# A helical minibinder against a DUF4364 family protein

The starting design is an 82-residue minibinder that lies with two helices against a DUF4364 family protein from Bacillota. Every structure and binding effect described here is computed, and none has been measured.

Target sequence, which may be one domain of the protein: MPDVLPFYKLIILYMLSRVDFTLTKIQISDFMMEKEYTNNFLSLQQAINELIDAGLVEGNYIRNHTHLNITEKGEETLSFFGNRIDYTIKTDIDSYLKENGLKLRNEVSVLSDYMKASTGEYEAHLIAKDKGIRLVDITLSVPMEETAISICDKWQEKNQEIYQYLVSQLF

Starting binder sequence: QLAEEISDFRYFLKRRIKRKSERLSPDTSLEELYEFKSELESNFMEFLVHVAGDASPEEWKELLRIWEELQRDLRKLERKHQ

Modelled complex:
């Protein structure tokens, strides 16, 4: 079977080089499946892991998802091998990012999750970023799981308003 | 990490089936559907081998639920084609 790992690695490097925010493993996988570039789950995961192990991509595990960004070494590698990427594939990536970039950015910029603390309460962790800069990082303790879920759900709509309120009150 | 891999794998299966369903036509052969089913089942077996030494009893229960979901989704796909 032909080795698809070099193909996957170049696509991933190019895709990460075209954004100024992180992409999660699932966001990359979703693109690869939408374009039918992959039909093998473990091969794609192996390509991502090898990029991280080689220092071409950084991985950061946040709230059950791995967030990826290209490194300086990865940019250098792409500068030497990027012309091996078929023009059609580059166009597919650029078009996808143009059509979905705001959605993709928001998905990694506005994060919420909750966990049950060892002491029995629930902790909601709420993060909002702008252009890779963390603007807000809040942990709220609540007694009921339903409250934590509601907080996490509302954070998607309310994060900007809450940030603005905090700034207005503390500056 | 294993929880993320299991979740991502379930998403992979669902996404592939959704995509195949969207591209289904009267011209799609039964052999093409069989090959698609075989591909997804092969991915599942490879994933089972990948996690076999590390999965907890709760994770095995989740994997069984994912298998059953896959089988239901494949049957729905076959019925939609008919």
């Amino acid at each position: 079977m032909p080795d698809v790992l070099p193909f996957y690695k170049l696509i991933i490097l190019y895709m990460l080089s075209r954004v100024d925010f992180t992409l999660t493993k699932i966001q990359i996988s979703d693109f690869m499946m939408e374009k039918e570039y992959t039909n093998n789950f473990l091969s794609l995961q192996q390509a991502i892991n090898e990029l991280i192990d080689a220092g071409l991509v950084e991985g950061n595990y946040i709230r059950n998802h791995t967030h990826l960004n290209i490194t300086e070494k990865g940019e250098e590698t792409l500068s030497f091998f990027g012309n091996r990427i078929d023009y059609t594939i580059k166009t597919d990536i650029d078009s996808y990012l143009k059509e979905n970039g705001l959605k993709l950015r928001n998905e990694v910029s506005v994060l919420s999750d909750y966990m049950k603390a060892s002491t029995g309460e629930y902790e909601a962790h709420l993060i909002a970023k702008d252009k890779g800069i963390r603007l807000v990082d809040i942990t709220l303790s609540v007694p009921m799981e339903e409250t934590a879920i509601s907080i996490c759900d509302k954070w998607q709509e309310k994060n900007q308003e809450i940030y603005q309120y905090l700034v207005s009150q503390l500056f | 990490q294993l929880a993320e891999e299991i979740s991502d794998f379930r998403y992979f299966l669902k996404r592939r089936i959704k995509r195949k369903s969207e591209r289904l036509s009267p011209d799609t052969s039964l052999e093409e559907l069989y090959e698609f089913k075989s591909e997804l089942e092969s991915n599942f077996m490879e994933f089972l081998v990948h996690v076999a030494g590390d999965a907890s009893p709760e994770e095995w229960k989740e994997l069984l639920r994912i298998w059953e979901e896959l089988q239901r989704d494949l049957r729905k796909l076959e019925r939609k084609h008919q």

Binder helix 1 supplies most of the contacts. Its beginning meets the target's strand residues Y61, H65 and T66, its middle lies over the target's I26, M33 and F41, and its arginines face the acidic target residues D30, E34 and E36. Helix 2 sits beside the target's N39 to L42. Each mutant is compared with the incumbent, the best design up to that point, and all substitutions are in the binder.

## The middle and far end of helix 1

R16Q replaces an arginine that rests against the target's M33 and N39. The mutant ranks about level with the incumbent, which stays. Q16 keeps the contact with target M33 but loses target N39, which now forms a hydrogen bond with binder E39. The positive charge at position 16 appears dispensable.

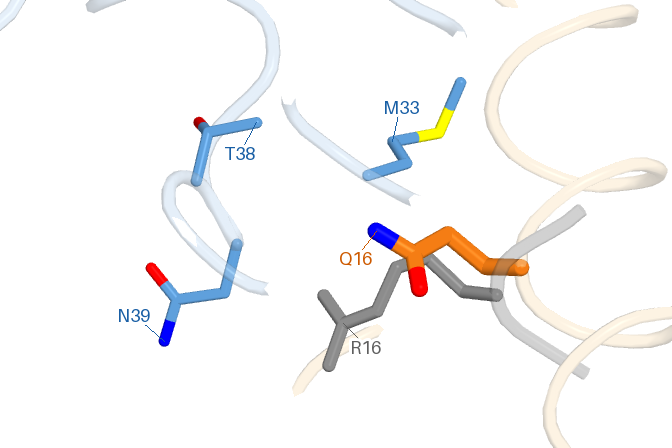
R16Q beside target M33, T38 and N39, with the old side chain in gray, the new one in orange and target residues in blue. Only one of the repeated predictions is pictured each time, with dashes for its possible hydrogen bonds; the text follows the consensus of the predictions, so the two can differ.

R23Q alters the arginine that forms a salt bridge with target E36. Predicted binding is essentially unchanged, and the substitution is not kept. Q23 hydrogen-bonds to the same glutamate, so a neutral polar partner seems adequate at this edge of the site.

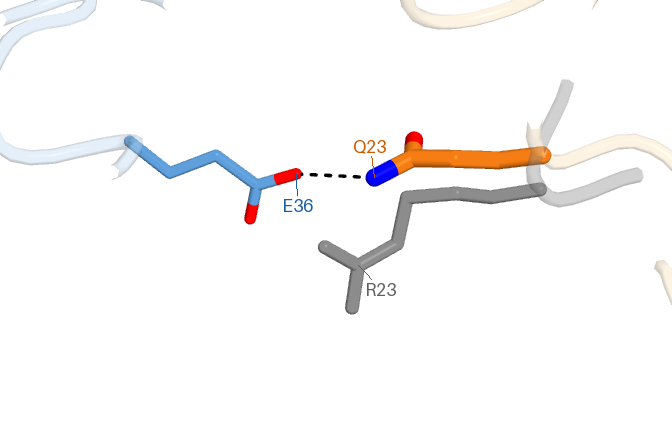
R23Q with target E36.

F12R/R23N changes that arginine together with a phenylalanine nestled among the target's M33, N39, N40 and F41. This mutant scores below the incumbent. It cannot be placed reliably on the target, so its contacts are unknown. Putting a charge where an aromatic ring covered methionine and phenylalanine is a plausible cost, though F12R is not tested alone.

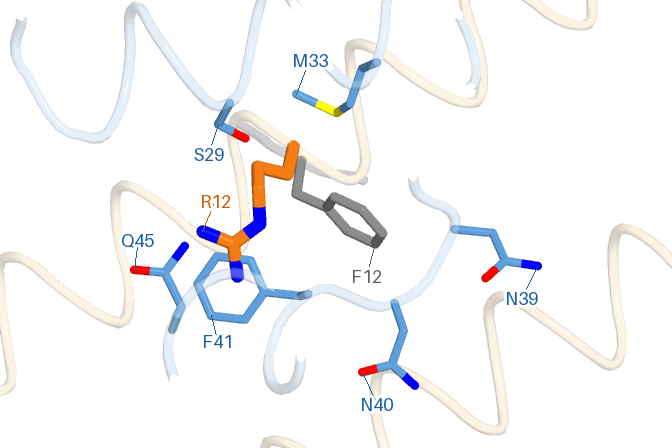
F12R, with the mutant laid onto the earlier design's pose, near target S29, M33, N39, N40, F41 and Q45.

Y11E replaces a tyrosine that lies against the target's I26, D30 and M33 and hydrogen-bonds to that aspartate. The modelled interaction gets far weaker, and no dependable pose emerges. Tyrosine offers a ring to the nonpolar residues and a hydroxyl to the acid. Glutamate offers neither, and would probably be repelled by target D30.

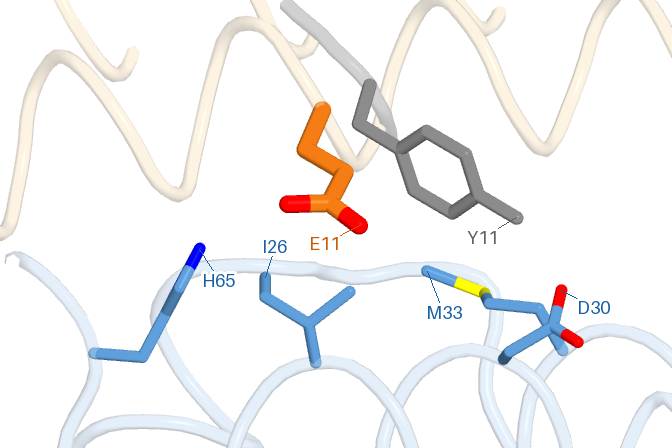
Y11E with target I26, D30, M33 and H65.

R23K puts a different base in place of the arginine paired with target E36. The ranking hardly moves, and the starting design remains the incumbent. K23 preserves the salt bridge, while binder F47 picks up a contact with target L42. Arginine, lysine and glutamine all seem to serve about equally here.

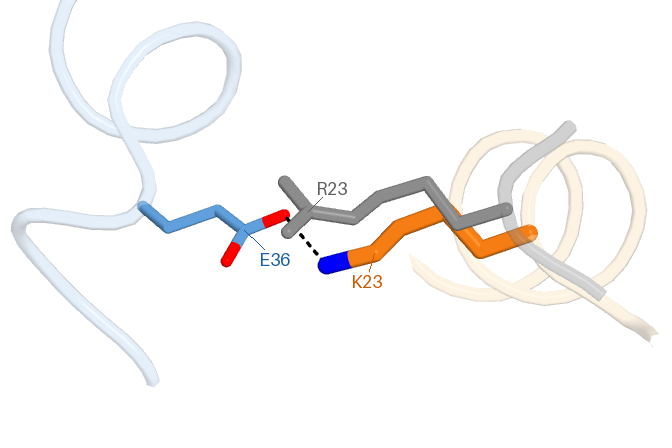
R23K with target E36.

## The strand contact and the hydrophobic patch

E4D shortens a glutamate that touches the target's Y61, N64, H65 and T66 and hydrogen-bonds to both the side chain and the backbone of that threonine. The mutant is predicted to bind worse, and its placement is uncertain. Since the charge is the same, reach is the likely issue: aspartate is one methylene shorter and may fall short of target T66.

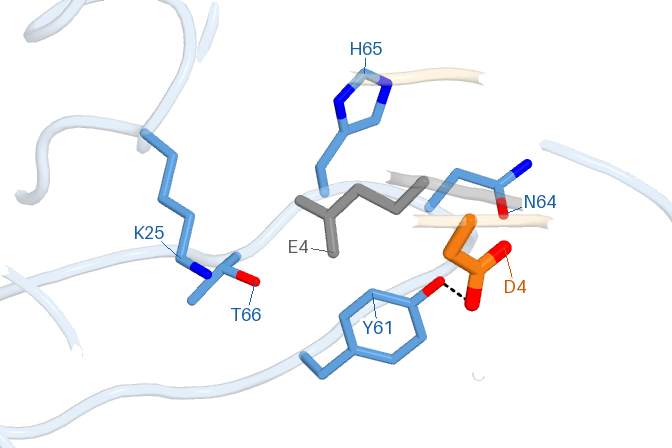
E4D with target K25, Y61, N64, H65 and T66.

F9Y adds a hydroxyl to a ring that leans on target F41. It scores on a par with the incumbent and is not adopted. Y9 still meets target F41, although binder Y11 loses target M33, and binder E39 and N43 lose their contacts with target N39. These small losses have no evident effect on the ranking.

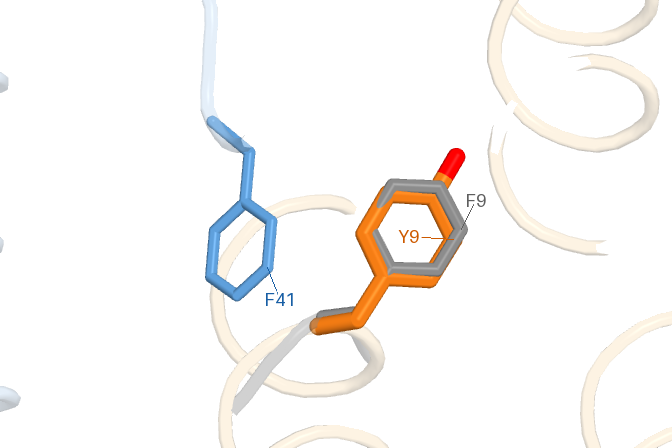
F9Y with target F41.

Y11I/E39Y replaces both the tyrosine spanning target I26, D30 and M33 and a helix 2 glutamate that touches target N39. The pair ranks far worse and yields no trustworthy arrangement of the complex. Isoleucine is nonpolar but cannot hydrogen-bond to target D30. Together with Y11E, this suggests that the tyrosine matters, though E39Y may share the blame.

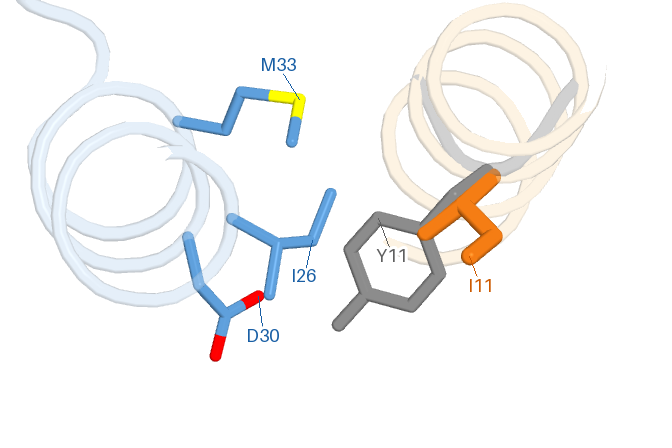
Y11I, with the mutant laid onto the earlier design's pose, near target I26, D30 and M33.

E4R reverses the charge of the residue hydrogen-bonded to target T66. Predicted binding is far worse, with the binder's position left unresolved. Arginine cannot accept hydrogen bonds through its side chain as a carboxylate does, and it would bring a positive charge near target K25. Position 4 appears sensitive to both length and chemistry.

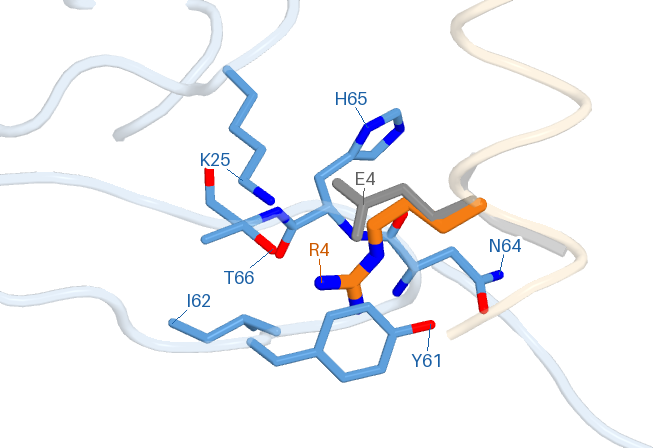
E4R, with the mutant laid onto the earlier design's pose, near target K25, Y61, I62, N64, H65 and T66.

E4R/R16L combines that reversal with a leucine in place of the arginine touching target M33 and N39. The mutant ranks worse than the incumbent, though by less than E4R alone. Again the pose is unreliable. Losing the glutamate probably accounts for the drop, and there are no contacts to explain why it is smaller with L16.

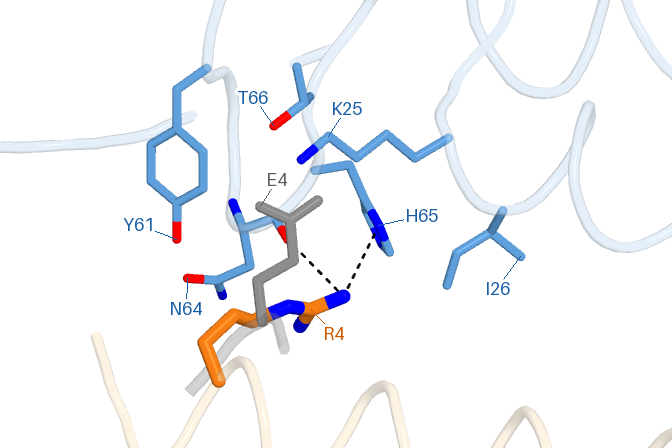
E4R in the E4R/R16L mutant, with target K25, I26, Y61, N64, H65 and T66.

## The target's loop and acidic edge

F9V/E39N shrinks the residue against target F41 and neutralizes the glutamate next to target N39. The modelled interaction gets far stronger, and this mutant becomes the incumbent. V9 still touches target F41, and binder N39 hydrogen-bonds to the backbone of target N39.

The binder also shifts. Its Y11 gains target H65, F12 gains target S29 and R15 gains target I26, while its Q1 leaves target Y61 and its E4 leaves target N64 and H65. The smaller valine may let the helix settle differently, and the amide may suit a loop backbone better than an acid does. Neither substitution is tested alone, so the credit belongs to the pair.

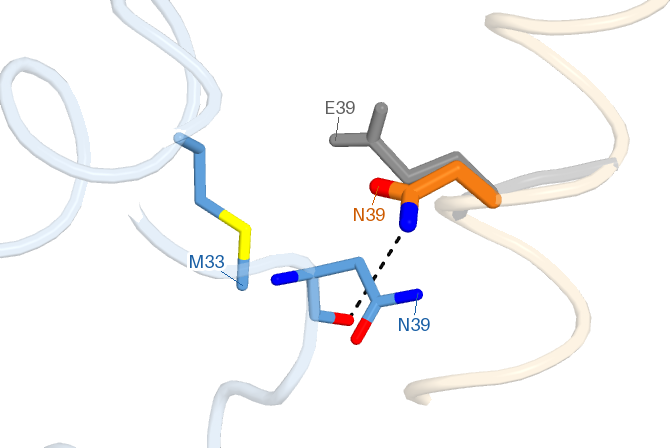
E39N, with the old binder laid onto the new pose, near target M33 and N39.

R19L replaces an arginine that, in the shifted pose, forms a salt bridge with target D30, hydrogen-bonds to target N100 and lies close to the like charge of target K103. The mutant scores above the incumbent and takes its place, carrying F9V/E39N forward.

L19 rests on target M33, and the pose moves again. Binder Q1 and E4 recover the contacts they had just lost, while binder Y11, F12 and R15 give up their recent additions. Nonpolar contact with the methionine and relief from charge repulsion may together outweigh the lost polar bonds.

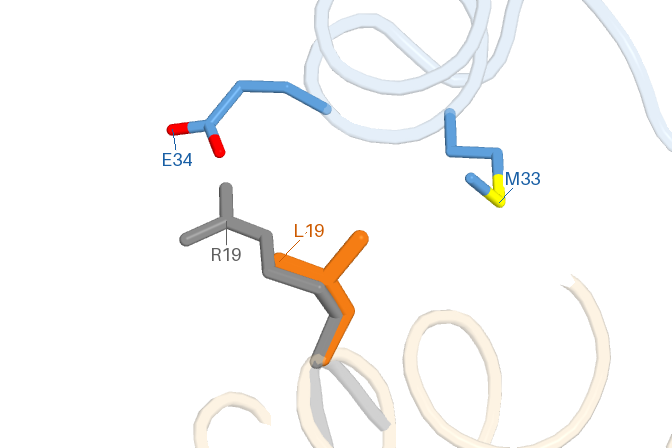
R19L, with the old binder laid onto the new pose, near target M33 and E34.

A3G/R23N changes an alanine that only grazes target N64, along with the arginine that now bonds to the backbone of target E34 and pairs with target E36. Predicted binding stays about the same, so the incumbent holds. G3 remains at the fringe of target N64, and N23 makes no lasting contact with the target. The salt bridge at position 23 again looks optional, which points toward F12R as the cause of the earlier F12R/R23N decline, although the surrounding design has since changed.

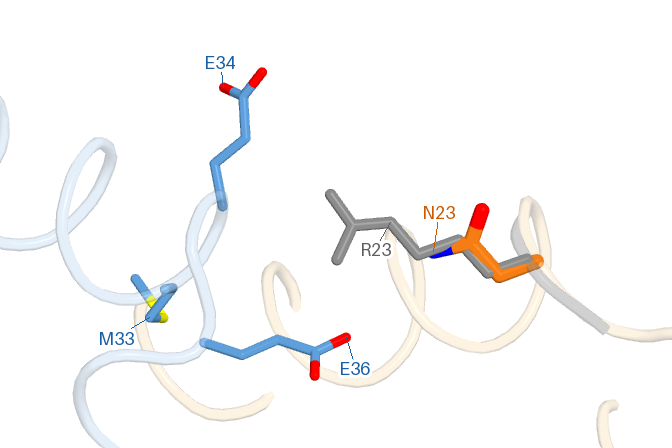
R23N with target M33, E34 and E36.

## The first turns of helix 1

E4Y/D8V replaces the glutamate bonded to target T66 and an aspartate lying against target I26 and F41. The mutant is predicted to bind far worse. Y4 touches target N64 and H65 but loses target Y61 and T66, including the hydrogen bonds, and V8 retains only target F41. Binder Q1 also loses target Y61, and binder F12 loses target N39 and N40. The result fits the other losses at position 4, though the valine may contribute.

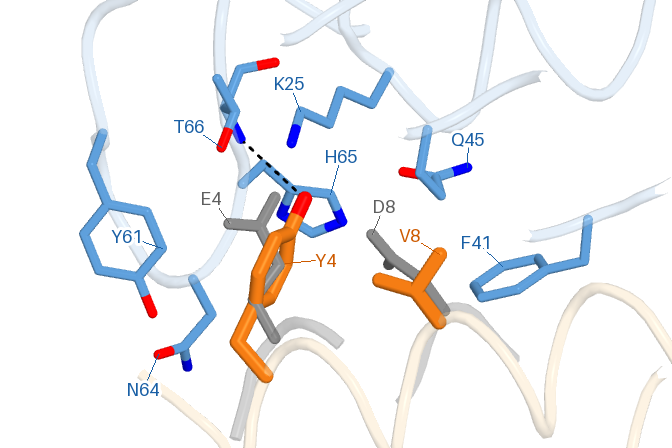
E4Y and D8V with target K25, F41, Q45, Y61, N64, H65 and T66.

D8W/L48R changes the same aspartate beside target I26 and F41, plus a helix 2 leucine with no persistent target contact. It ranks better and becomes the incumbent. W8 spreads across the target's K25, I26, S29, F41, L44, Q45 and I48 and hydrogen-bonds to that serine. Nearby, binder E5 gains a hydrogen bond to target Q45, and binder S7 gains one to target N64.

The large indole probably fills a mostly nonpolar hollow that aspartate left open, with its NH available to the serine. R48 also stays clear of the target, making W8 the likelier source of the gain, but no mutant separates the two.

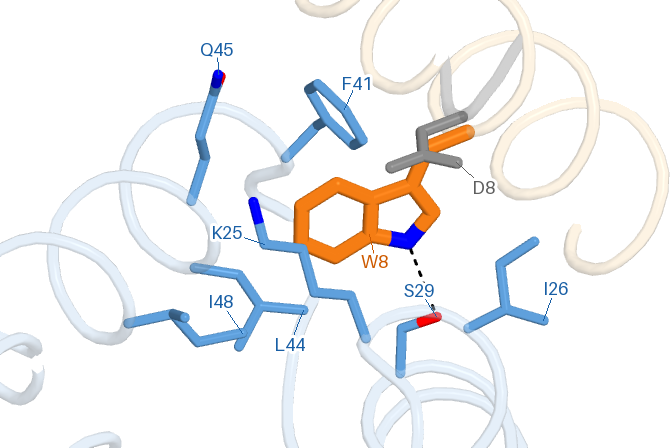
D8W with target K25, I26, S29, F41, L44, Q45 and I48.

## The resulting complex

The best design overall carries D8W/F9V/R19L/E39N/L48R. It ranks far better than the start, and its interface is predicted with confidence.

Final binder sequence: QLAEEISWVRYFLKRRIKLKSERLSPDTSLEELYEFKSNLESNFMEFRVHVAGDASPEEWKELLRIWEELQRDLRKLERKHQ

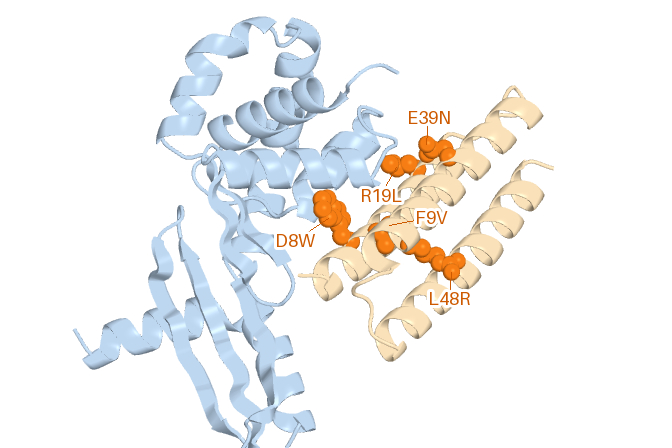
The whole final complex, with the target in pale blue, the binder in pale orange and side chains that differ from the start as orange spheres.

## What the target wants from a binder

The predictions favor glutamate at binder position 4, where it hydrogen-bonds to target T66 and, in the final model, forms a salt bridge with target K25. They favor tyrosine at 11, bridging target D30 and the nonpolar I26 and M33, and probably phenylalanine at 12, over target M33 and F41. Leucine at 19 is preferred to arginine beside that methionine.

Tryptophan at 8, in the hollow by target F41, L44 and I48, is favored with the caveat that it arrives alongside L48R. Valine at 9 and asparagine at 39 are favored as a pair. Binder R15 pairs with target D30 and E34, and binder N43 bonds to the backbone of target N39 and F41, but neither is varied. Position 16 accepts glutamine, and position 23 tolerates several polar side chains.

The models argue against shortening the acid at position 4 or replacing it with a basic or aromatic residue, against giving up the tyrosine at 11, and, less firmly, against placing a positive charge at 12.